A protein surface that mixes carboxylates with exposed hydrocarbon poses two problems at once: a binder must compensate the charged groups for the water they lose, and it must fit closely against the nonpolar ones. The site considered here, on a heme-binding protein from Actinomycetota, is such a surface, and the binder is a nanobody. All structures and binding effects described below are computed, and none has been measured.

The target sequence is MEIDLALALDMVEAAKRKAVEIGVPMSIAVLDAGANLLAFNRMDGAELAGPNLAVDKAYTSVTNRIATGELRERIAPDGDLPGMNANGSGRYIAFAGGIPCWDGDSVVGAIGVSGGSWDDDQVCALAAIDVFSKACN

The starting nanobody is EVQLVESGGGLVQAGGSLRLFCAASGFTFSFYEMAWLRQAPGKRREWVALILTRGTTEYAKSVKDRFTISRDNAKNTVSLQMNSLKPEDTAIYFCAKNLYGGPDRPSSWGQGTQVTVSS

Structure prediction before any mutation:
């Protein structure tokens, strides 16, 4: 499948609802399979770094077919991708909040969330992924 | 190689309790979110409980306030305390490493442990 604008907006809304529930204002981005931005929201009061991080978390996830939290082990000194986070013109993010959208064996887009702790960002991203997963069924 | 070994399942009367354990090896445990999934006969596998790397927990609505997920990063274990068990909780329970694309896409899971709740 492809993520259209309507689905991307539903994913952003799910992440925002979770962010309100946990009390952390977020920046939230959904990218398509070509890493084109489909939808973005910055909640009032969200951190200044959040918009770029949210987009770059989604970018990292769609282009590398990996959740950004998973890269943490791979870029460690004894991992298989040390220094990877310096590539991609510095856009690659190796901490939680970015998750690819899988349809079978294909990555059809990604969500990126930033504004809180690693767990805060990840739980909001997972809320968006739940919306995507239900649409894929 | 990633290994996840579940234990603690069994037969229990409705209203009873069980505690499940998962021993993990083959990866840097503290770096990954962990989850419990379950699959009842003839049903799709469903997400039950999630614990994130910094300890934040999330639960499926059907088990919230009855089940508690916890982790011990020093021992590489995840546990699930299941209270007030119902016949509807009967399933094979799986420990899972991280939920990449949501509840139906863990990167690894174990063989599972059977929980049977009799009425």
């Amino acid at each position: 499948m492809e993520i259209d604008l309507a689905l991307a907006l539903d994913m952003v809304e799910a992440a925002k609802r979770k962010a309100v529930e946990i009390g952390v204002p977020m920046s939230i981005a959904v990218l398509d399979a070509g890493a084109n931005l489909l939808a973005f929201n910055r909640m009032d009061g969200a951190e200044l770094a959040g918009p770029n991080l949210a987009v770059d978390k989604a970018y990292t996830s769609v282009t590398n077919r990996i959740a950004t939290g998973e890269l943490r082990e791979r870029i460690a000194p004894d991992g298989d991708l040390p220094g990877m986070n310096a590539n991609g013109s510095g856009r690659y993010i190796a901490f939680a909040g970015g998750i690819p959208c899988w349809d079978g064996d294909s990555v059809v887009g990604a969500i990126g969330v930033s504004g809180g702790s690693w767990d805060d960002d990840q739980v909001c991203a997972l809320a968006a992924i739940d919306v995507f997963s239900k649409a894929c069924n | 190689e990633v290994q996840l070994v579940e234990s603690g399942g069994g037969l229990v009367q409705a209203g009873g309790s069980l505690r499940l354990f998962c021993a993990a090896s083959g990866f840097t445990f503290s770096f990954y979110e962990m989850a419990w999934l379950r699959q009842a006969p003839g049903k799709r596998r469903e997400w039950v409980a999630l614990i994130l790397t910094r300890g934040t927990t999330e639960y499926a609505k059907s088990v919230k306030d009855r089940f508690t997920i916890s982790r011990d990063n020093a021992k590489n274990t995840v546990s699930l305390q299941m209270n007030s068990l119902k016949p509807e909780d009967t399933a094979i329970y799986f420990c899972a490493k991280n939920l990449y694309g949501g509840p139906d896409r863990p990167s690894s899971w174990g063989q599972g442990t059977q929980v049977t709740v009799s009425s």

Residues are numbered sequentially along each chain, without an antibody scheme. In the starting model, the nanobody's first loop, CDR1, lies against target Glu70, Arg72 and Glu73. CDR2 gathers around target Asp119, Gln122 and Val123, while CDR3 reaches target Ala67, Glu70 and Trp102. Each candidate makes swaps in the best nanobody so far, the incumbent, and is judged against it.

The first candidate, Ser30Asp + Leu52Val + Tyr100Arg, is expected to be a far weaker binder. It has no reliable bound structure, so only the old contacts offer clues. Binder Ser30 merely grazes the target, but Leu52 rests on target Asp119, Gln122 and Val123, and binder Tyr100 on target Ala67 and Glu70. Shortening the leucine and removing the ring could each cost packing.

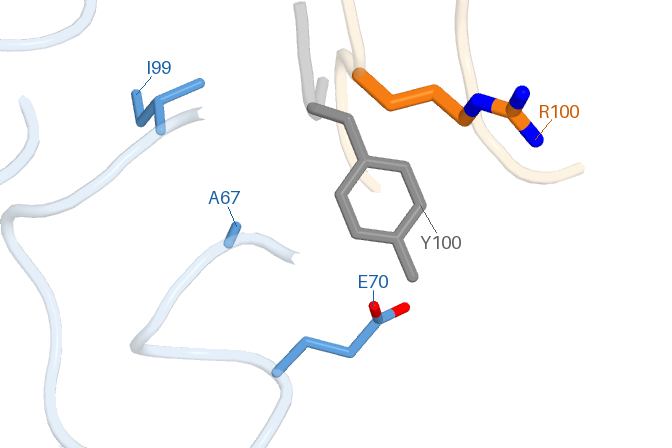
Tyr100Arg is overlaid on the incumbent's pose near target Ala67, Glu70 and Ile99, with the old side chain gray, the new orange and target residues blue. These views use one predicted model apiece and draw its polar contacts as dashes; the discussion ignores those that don't recur across predictions.

Tyr32Arg + Leu52Asn + Thr56His is predicted to impair binding severely. The model cannot place this nanobody with confidence. In the incumbent, Tyr32 hydrogen-bonds to target Glu73 and Thr56 to target Asp119. The swaps put those bonds at risk while also making the nonpolar side chain at 52 polar.

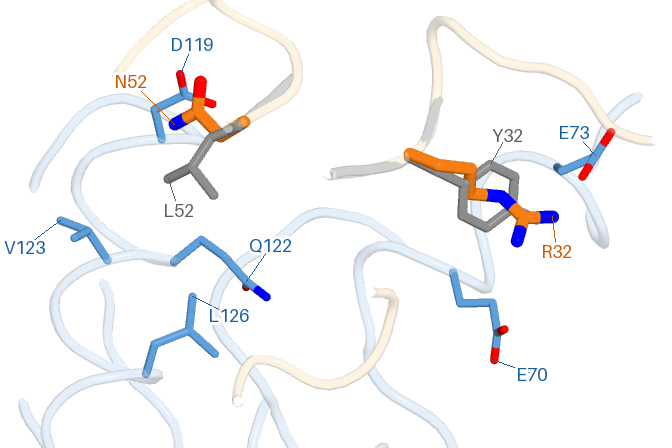
Tyr32Arg + Leu52Asn is overlaid on the incumbent's pose near target Glu70, Glu73, Asp119 and Gln122.

With Tyr32His + Glu58Leu, the modelled interface improves. Binder His32 keeps the hydrogen bond and packing with target Glu73. Binder Leu58 gives up a salt bridge to target Lys18 and only brushes target Val123 and Leu126. The gain may be indirect, since binder Arg105 now forms a salt bridge with target Asp105, and binder Ser107 a hydrogen bond with target Glu70. Neither swap can take sole credit, and both enter the new incumbent.

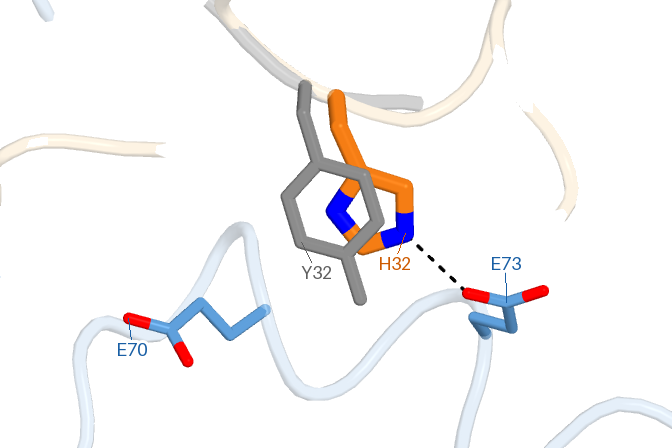
Tyr32His is shown beside target Glu70 and Glu73.

Phe31Asn + His32Tyr + Arg54Glu is predicted to bind more weakly. The restored tyrosine engages target Glu73 much as histidine does, but binder Asn31 loses most of the ring's contact with target Arg72 and Glu73. Binder Glu54 keeps its backbone bond to target Asp119, yet leaves target Trp118 and brings like charges together. Binder Tyr100 also slips off target Glu70.

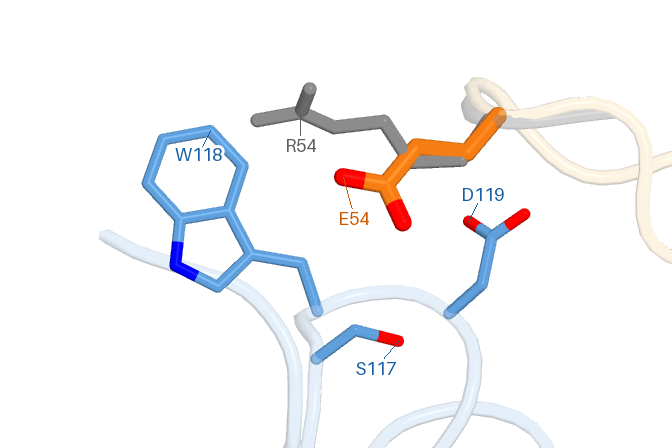
Arg54Glu is shown with target Ser117, Trp118 and Asp119.

Leu52Tyr + Leu58Val is expected to hurt badly, and yields no dependable pose. Binder Leu58 makes only glancing contacts, whereas Leu52 sits against target Asp119 and Gln122. Crowding by the larger tyrosine is therefore plausible, though the valine cannot be excluded as a cause.

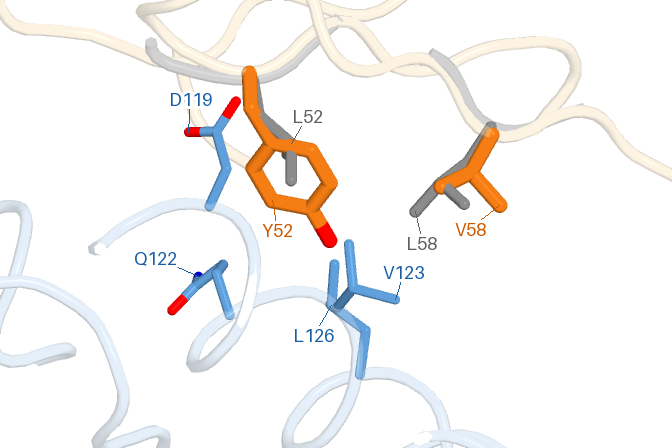
Leu52Tyr + Leu58Val is overlaid on the incumbent's pose near target Asp119, Gln122, Val123 and Leu126.

Under Glu33Ile + Thr53Pro + Arg54Glu, the modelled interface deteriorates sharply, leaving no trustworthy complex. The swaps remove the side chains through which binder Glu33 bonds to target Gln122 and binder Thr53 to target Asp119. They also add an acid near that aspartate. Which change matters most is unresolved.

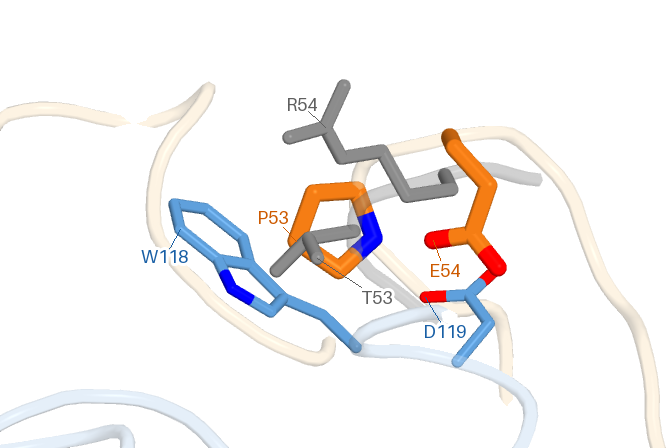
Thr53Pro + Arg54Glu is overlaid on the incumbent's pose near target Trp118 and Asp119.

The candidate His32Gln + Tyr100Phe is expected to be a weaker binder. Binder Gln32 still hydrogen-bonds to target Glu73 but no longer lies against it. Binder Phe100, lacking the hydroxyl, keeps target Ala67 and loses target Glu70. The links from binder Thr28 to target Glu73 and from binder Arg105 to target Asp105 also disappear, suggesting that modest swaps can loosen contacts elsewhere.

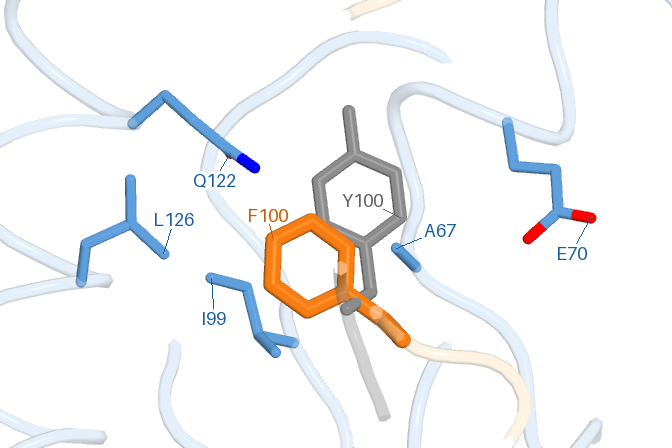
Tyr100Phe is shown among target Ala67, Glu70, Ile99, Gln122 and Leu126.

Leu52Trp + Thr56Tyr is predicted to bind far more weakly, with no settled placement on the target. Both swaps put large rings where compact side chains meet target Asp119. There may be too little room, and tyrosine holds its hydroxyl much farther out than the hydrogen-bonding threonine does.

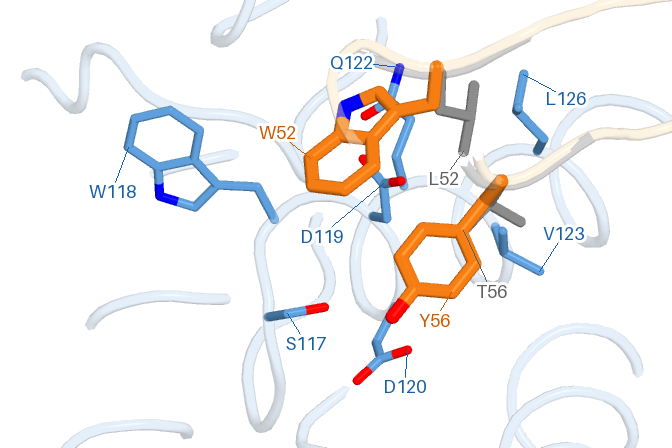
Leu52Trp + Thr56Tyr is overlaid on the incumbent's pose near target Asp119, Gln122 and Val123.

Leu52Phe + Leu58Ile is predicted to impair binding greatly. Both positions stay hydrophobic, yet the bound arrangement becomes uncertain. Smaller, polar and aromatic replacements for binder Leu52 have now all accompanied large losses. This suggests that leucine's shape matters against target Asp119 and Gln122, although it has never been changed alone.

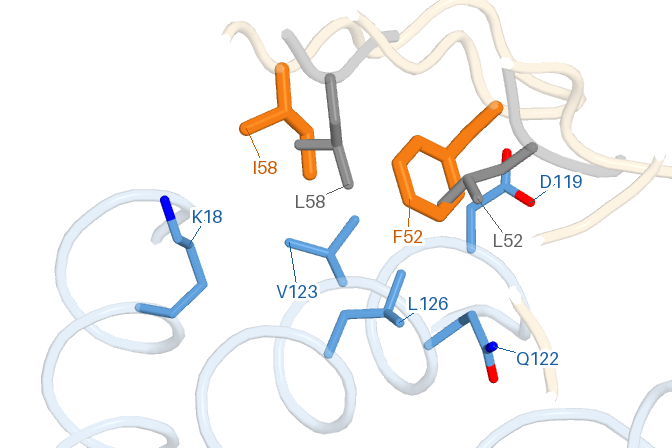
Leu52Phe + Leu58Ile is shown with target Lys18, Asp119, Gln122, Val123 and Leu126.

Phe31Leu + Thr53Val + Arg54Glu leaves predicted binding about the same, so the incumbent stays. Binder Leu31 retains contact with target Glu73, and binder Val53 trades a side-chain bond to target Asp119 for contact with target Trp118. Binder Glu54 remains close to the aspartate's charge but gains hydrogen bonds to target Ser117 and the adjoining backbone, which may offset the repulsion.

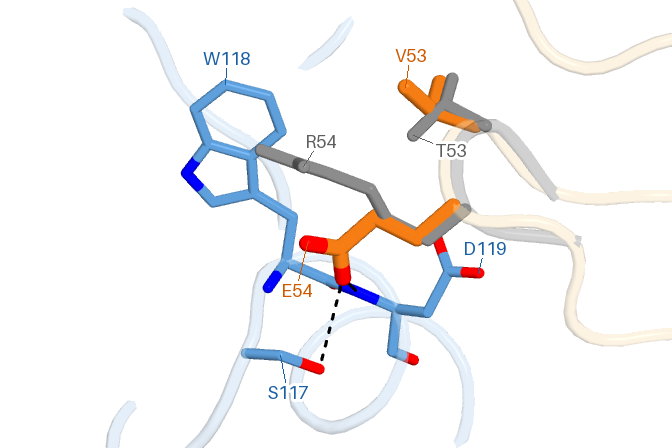
Thr53Val + Arg54Glu is shown with target Ser117, Trp118 and Asp119.

Phe31Ser + Glu33Pro + Thr53Pro is predicted to bind more tightly. Binder Ser31 and Pro33 make no lasting contact, Pro53 only skims target Asp119, and binder Thr28 and Gly55 lose their hydrogen bonds to the target. However, the pose shifts, settling binder Thr56 on target Val123, binder Leu58 on target Leu126 and binder Leu99 on target Glu70. Proline restricts the backbone and might favor this seating, although Pro53 also appeared in a much poorer combination. The three swaps are carried forward together as the new incumbent.

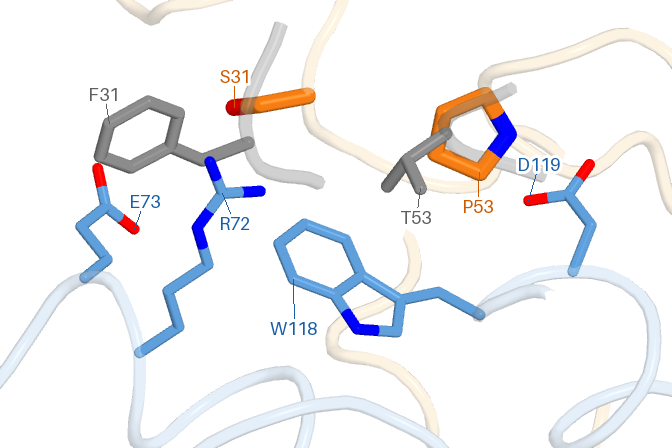
Phe31Ser + Thr53Pro is shown with target Arg72, Glu73, Trp118 and Asp119.

Thr56Asn + Asn98Leu + Pro103Leu is expected to make little difference and is not kept. Binder Asn56 bonds to target Asp120 and the Asp119 backbone. Binder Leu103 spreads over target Leu126, Ile129 and Asp130, while position 98 stays out of contact. These gains may be cancelled as binder His32 releases target Glu73 and binder Leu99 leaves target Glu70.

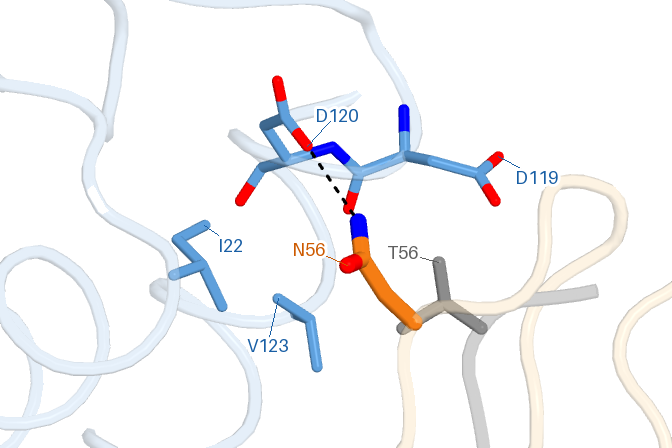
Thr56Asn is shown among target Ile22, Asp119, Asp120 and Val123.

With Arg54Lys + Leu99Gly + Asp104Leu, the modelled interface deteriorates greatly. Binder Lys54 preserves the contacts with target Asp119 and adds target Trp118. Binder Gly99, having no side chain, nearly loses target Glu70, and binder Leu104 drops a faint contact with target Ser133. Lost packing and a more flexible CDR3 may contribute, but the contacts hardly explain so large a decline.

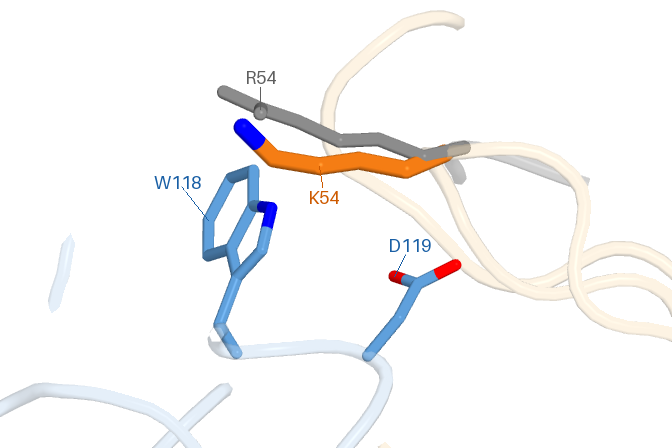
Arg54Lys is shown beside target Trp118 and Asp119.

Tyr100Glu + Gly101Ser + Arg105Gln is expected to be a much weaker binder, and no credible pose emerges. The incumbent's Tyr100 nestles against target Gly69, Ala96 and Gln122, and its Arg105 lies on target Trp102. Replacing the ring with a carboxylate on an already acidic surface is probably costly, though the other swaps may share the blame.

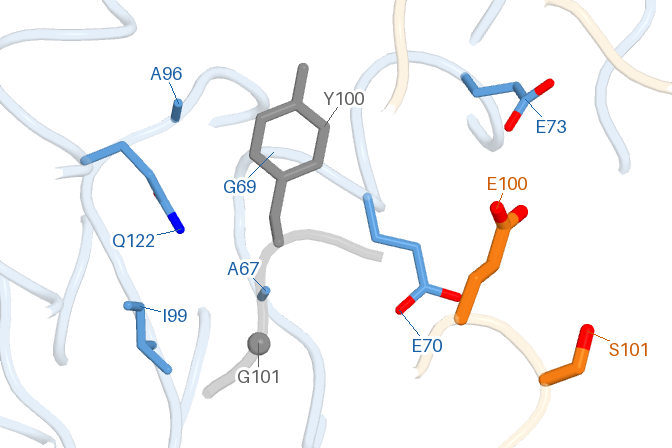
Tyr100Glu + Gly101Ser is overlaid on the incumbent's pose near target Ala67, Gly69, Ala96 and Gln122.

For Pro33Ile + Thr56Asn, predicted binding is essentially unchanged, and the incumbent stands. Binder Ile33 reaches target Gln122, binder Asn56 bonds to target Asp119 and Asp120, and binder Trp47 engages target Asp130. Meanwhile binder His32, Leu99 and Tyr100 lose contacts with target Glu73, Glu70 and Ala96, respectively. One side of the site seems to gain at the other's expense.

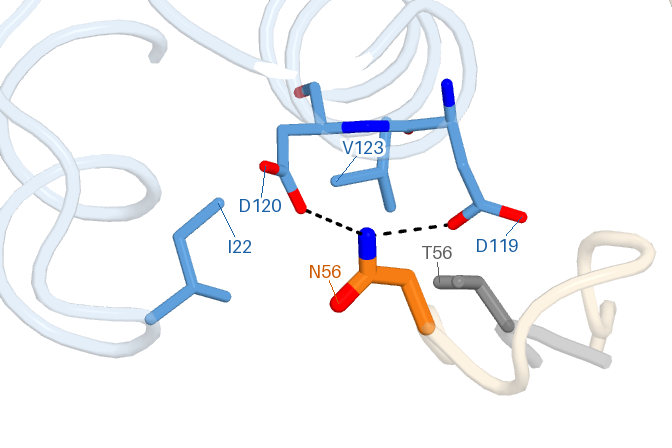
Thr56Asn is shown near target Ile22, Asp119, Asp120 and Val123.

Arg54Lys + Thr56Asn is predicted to bind much more weakly. Binder Lys54 makes the same contacts as arginine, but Asn56 here loses target Asp119 and touches only target Val123. Asparagine was tolerated in other company, whereas both lysine candidates fare badly. Suspicion thus falls on lysine or the pairing, though lysine's own contacts offer no reason.

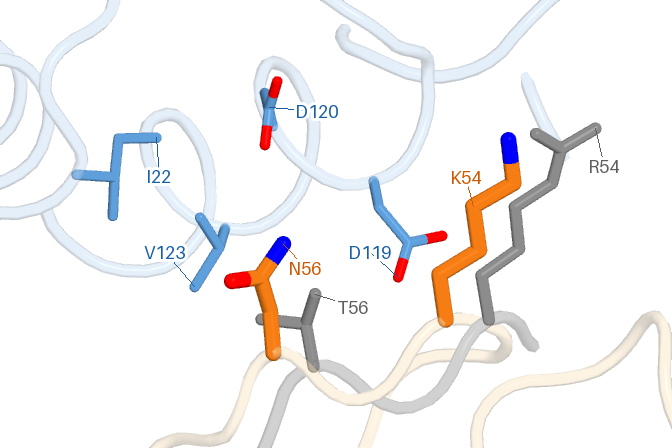
Arg54Lys + Thr56Asn is shown with target Ile22, Asp119, Asp120 and Val123.

His32Ser + Asn98Ile + Pro103Leu is expected to hurt severely. Binder Leu103 gains contact with target Leu126 and Asp130, while binder Ile98 stays clear of the target. However, the short Ser32 loses the bond to target Glu73, binder Thr56 loses its bond to target Asp119, and binder Leu99 and Tyr100 shed packing. The added nonpolar contact apparently cannot repay these losses.

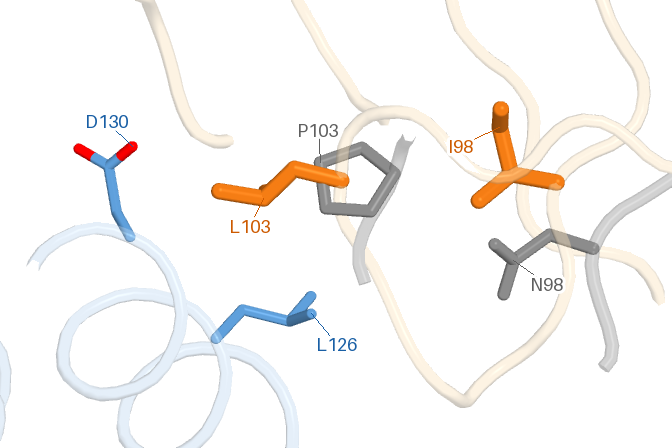
Asn98Ile + Pro103Leu is shown with target Leu126 and Asp130.

The best design overall is therefore the incumbent carrying Phe31Ser + Tyr32His + Glu33Pro + Thr53Pro + Glu58Leu. It is predicted to bind far more tightly than the starting nanobody, with moderate confidence in the modelled interface.

Its sequence is EVQLVESGGGLVQAGGSLRLFCAASGFTFSSHPMAWLRQAPGKRREWVALILPRGTTLYAKSVKDRFTISRDNAKNTVSLQMNSLKPEDTAIYFCAKNLYGGPDRPSSWGQGTQVTVSS

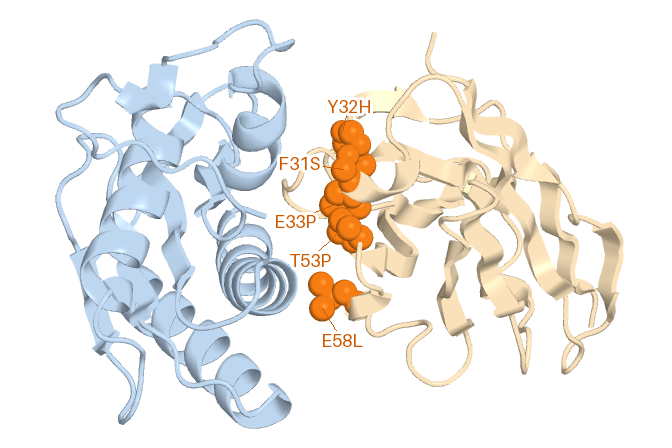
The final complex shows the target in pale blue and the binder in pale orange, with side chains that differ from the start as orange spheres.

The predictions favor a binder that holds both sides of this site together. On the helix bearing target Asp119, they favor leucine at binder position 52 for its fit, arginine at 54 with its backbone bond to the aspartate, and a compact hydrogen-bonding side chain such as threonine at 56. Binder Leu58 supplies a nonpolar partner for target Leu126. Across the site, binder His32 bonds to target Glu73, binder Leu99 covers target Glu70, the aromatic binder Tyr100 sits against target Gly69, Ala96 and Gln122, and binder Arg105 rests on target Trp102. Binder Ser31, Pro33 and Pro53 are favored as a set, perhaps for how they seat the loops.

The predictions argue against replacing binder Leu52, or placing rings at 56, lysine at 54 or a charge at 100, although each warning rests on swaps made in combination. They also show no benefit from extra packing around target Leu126 when it comes at the cost of the His32 and Leu99 contacts in the binder's other loops.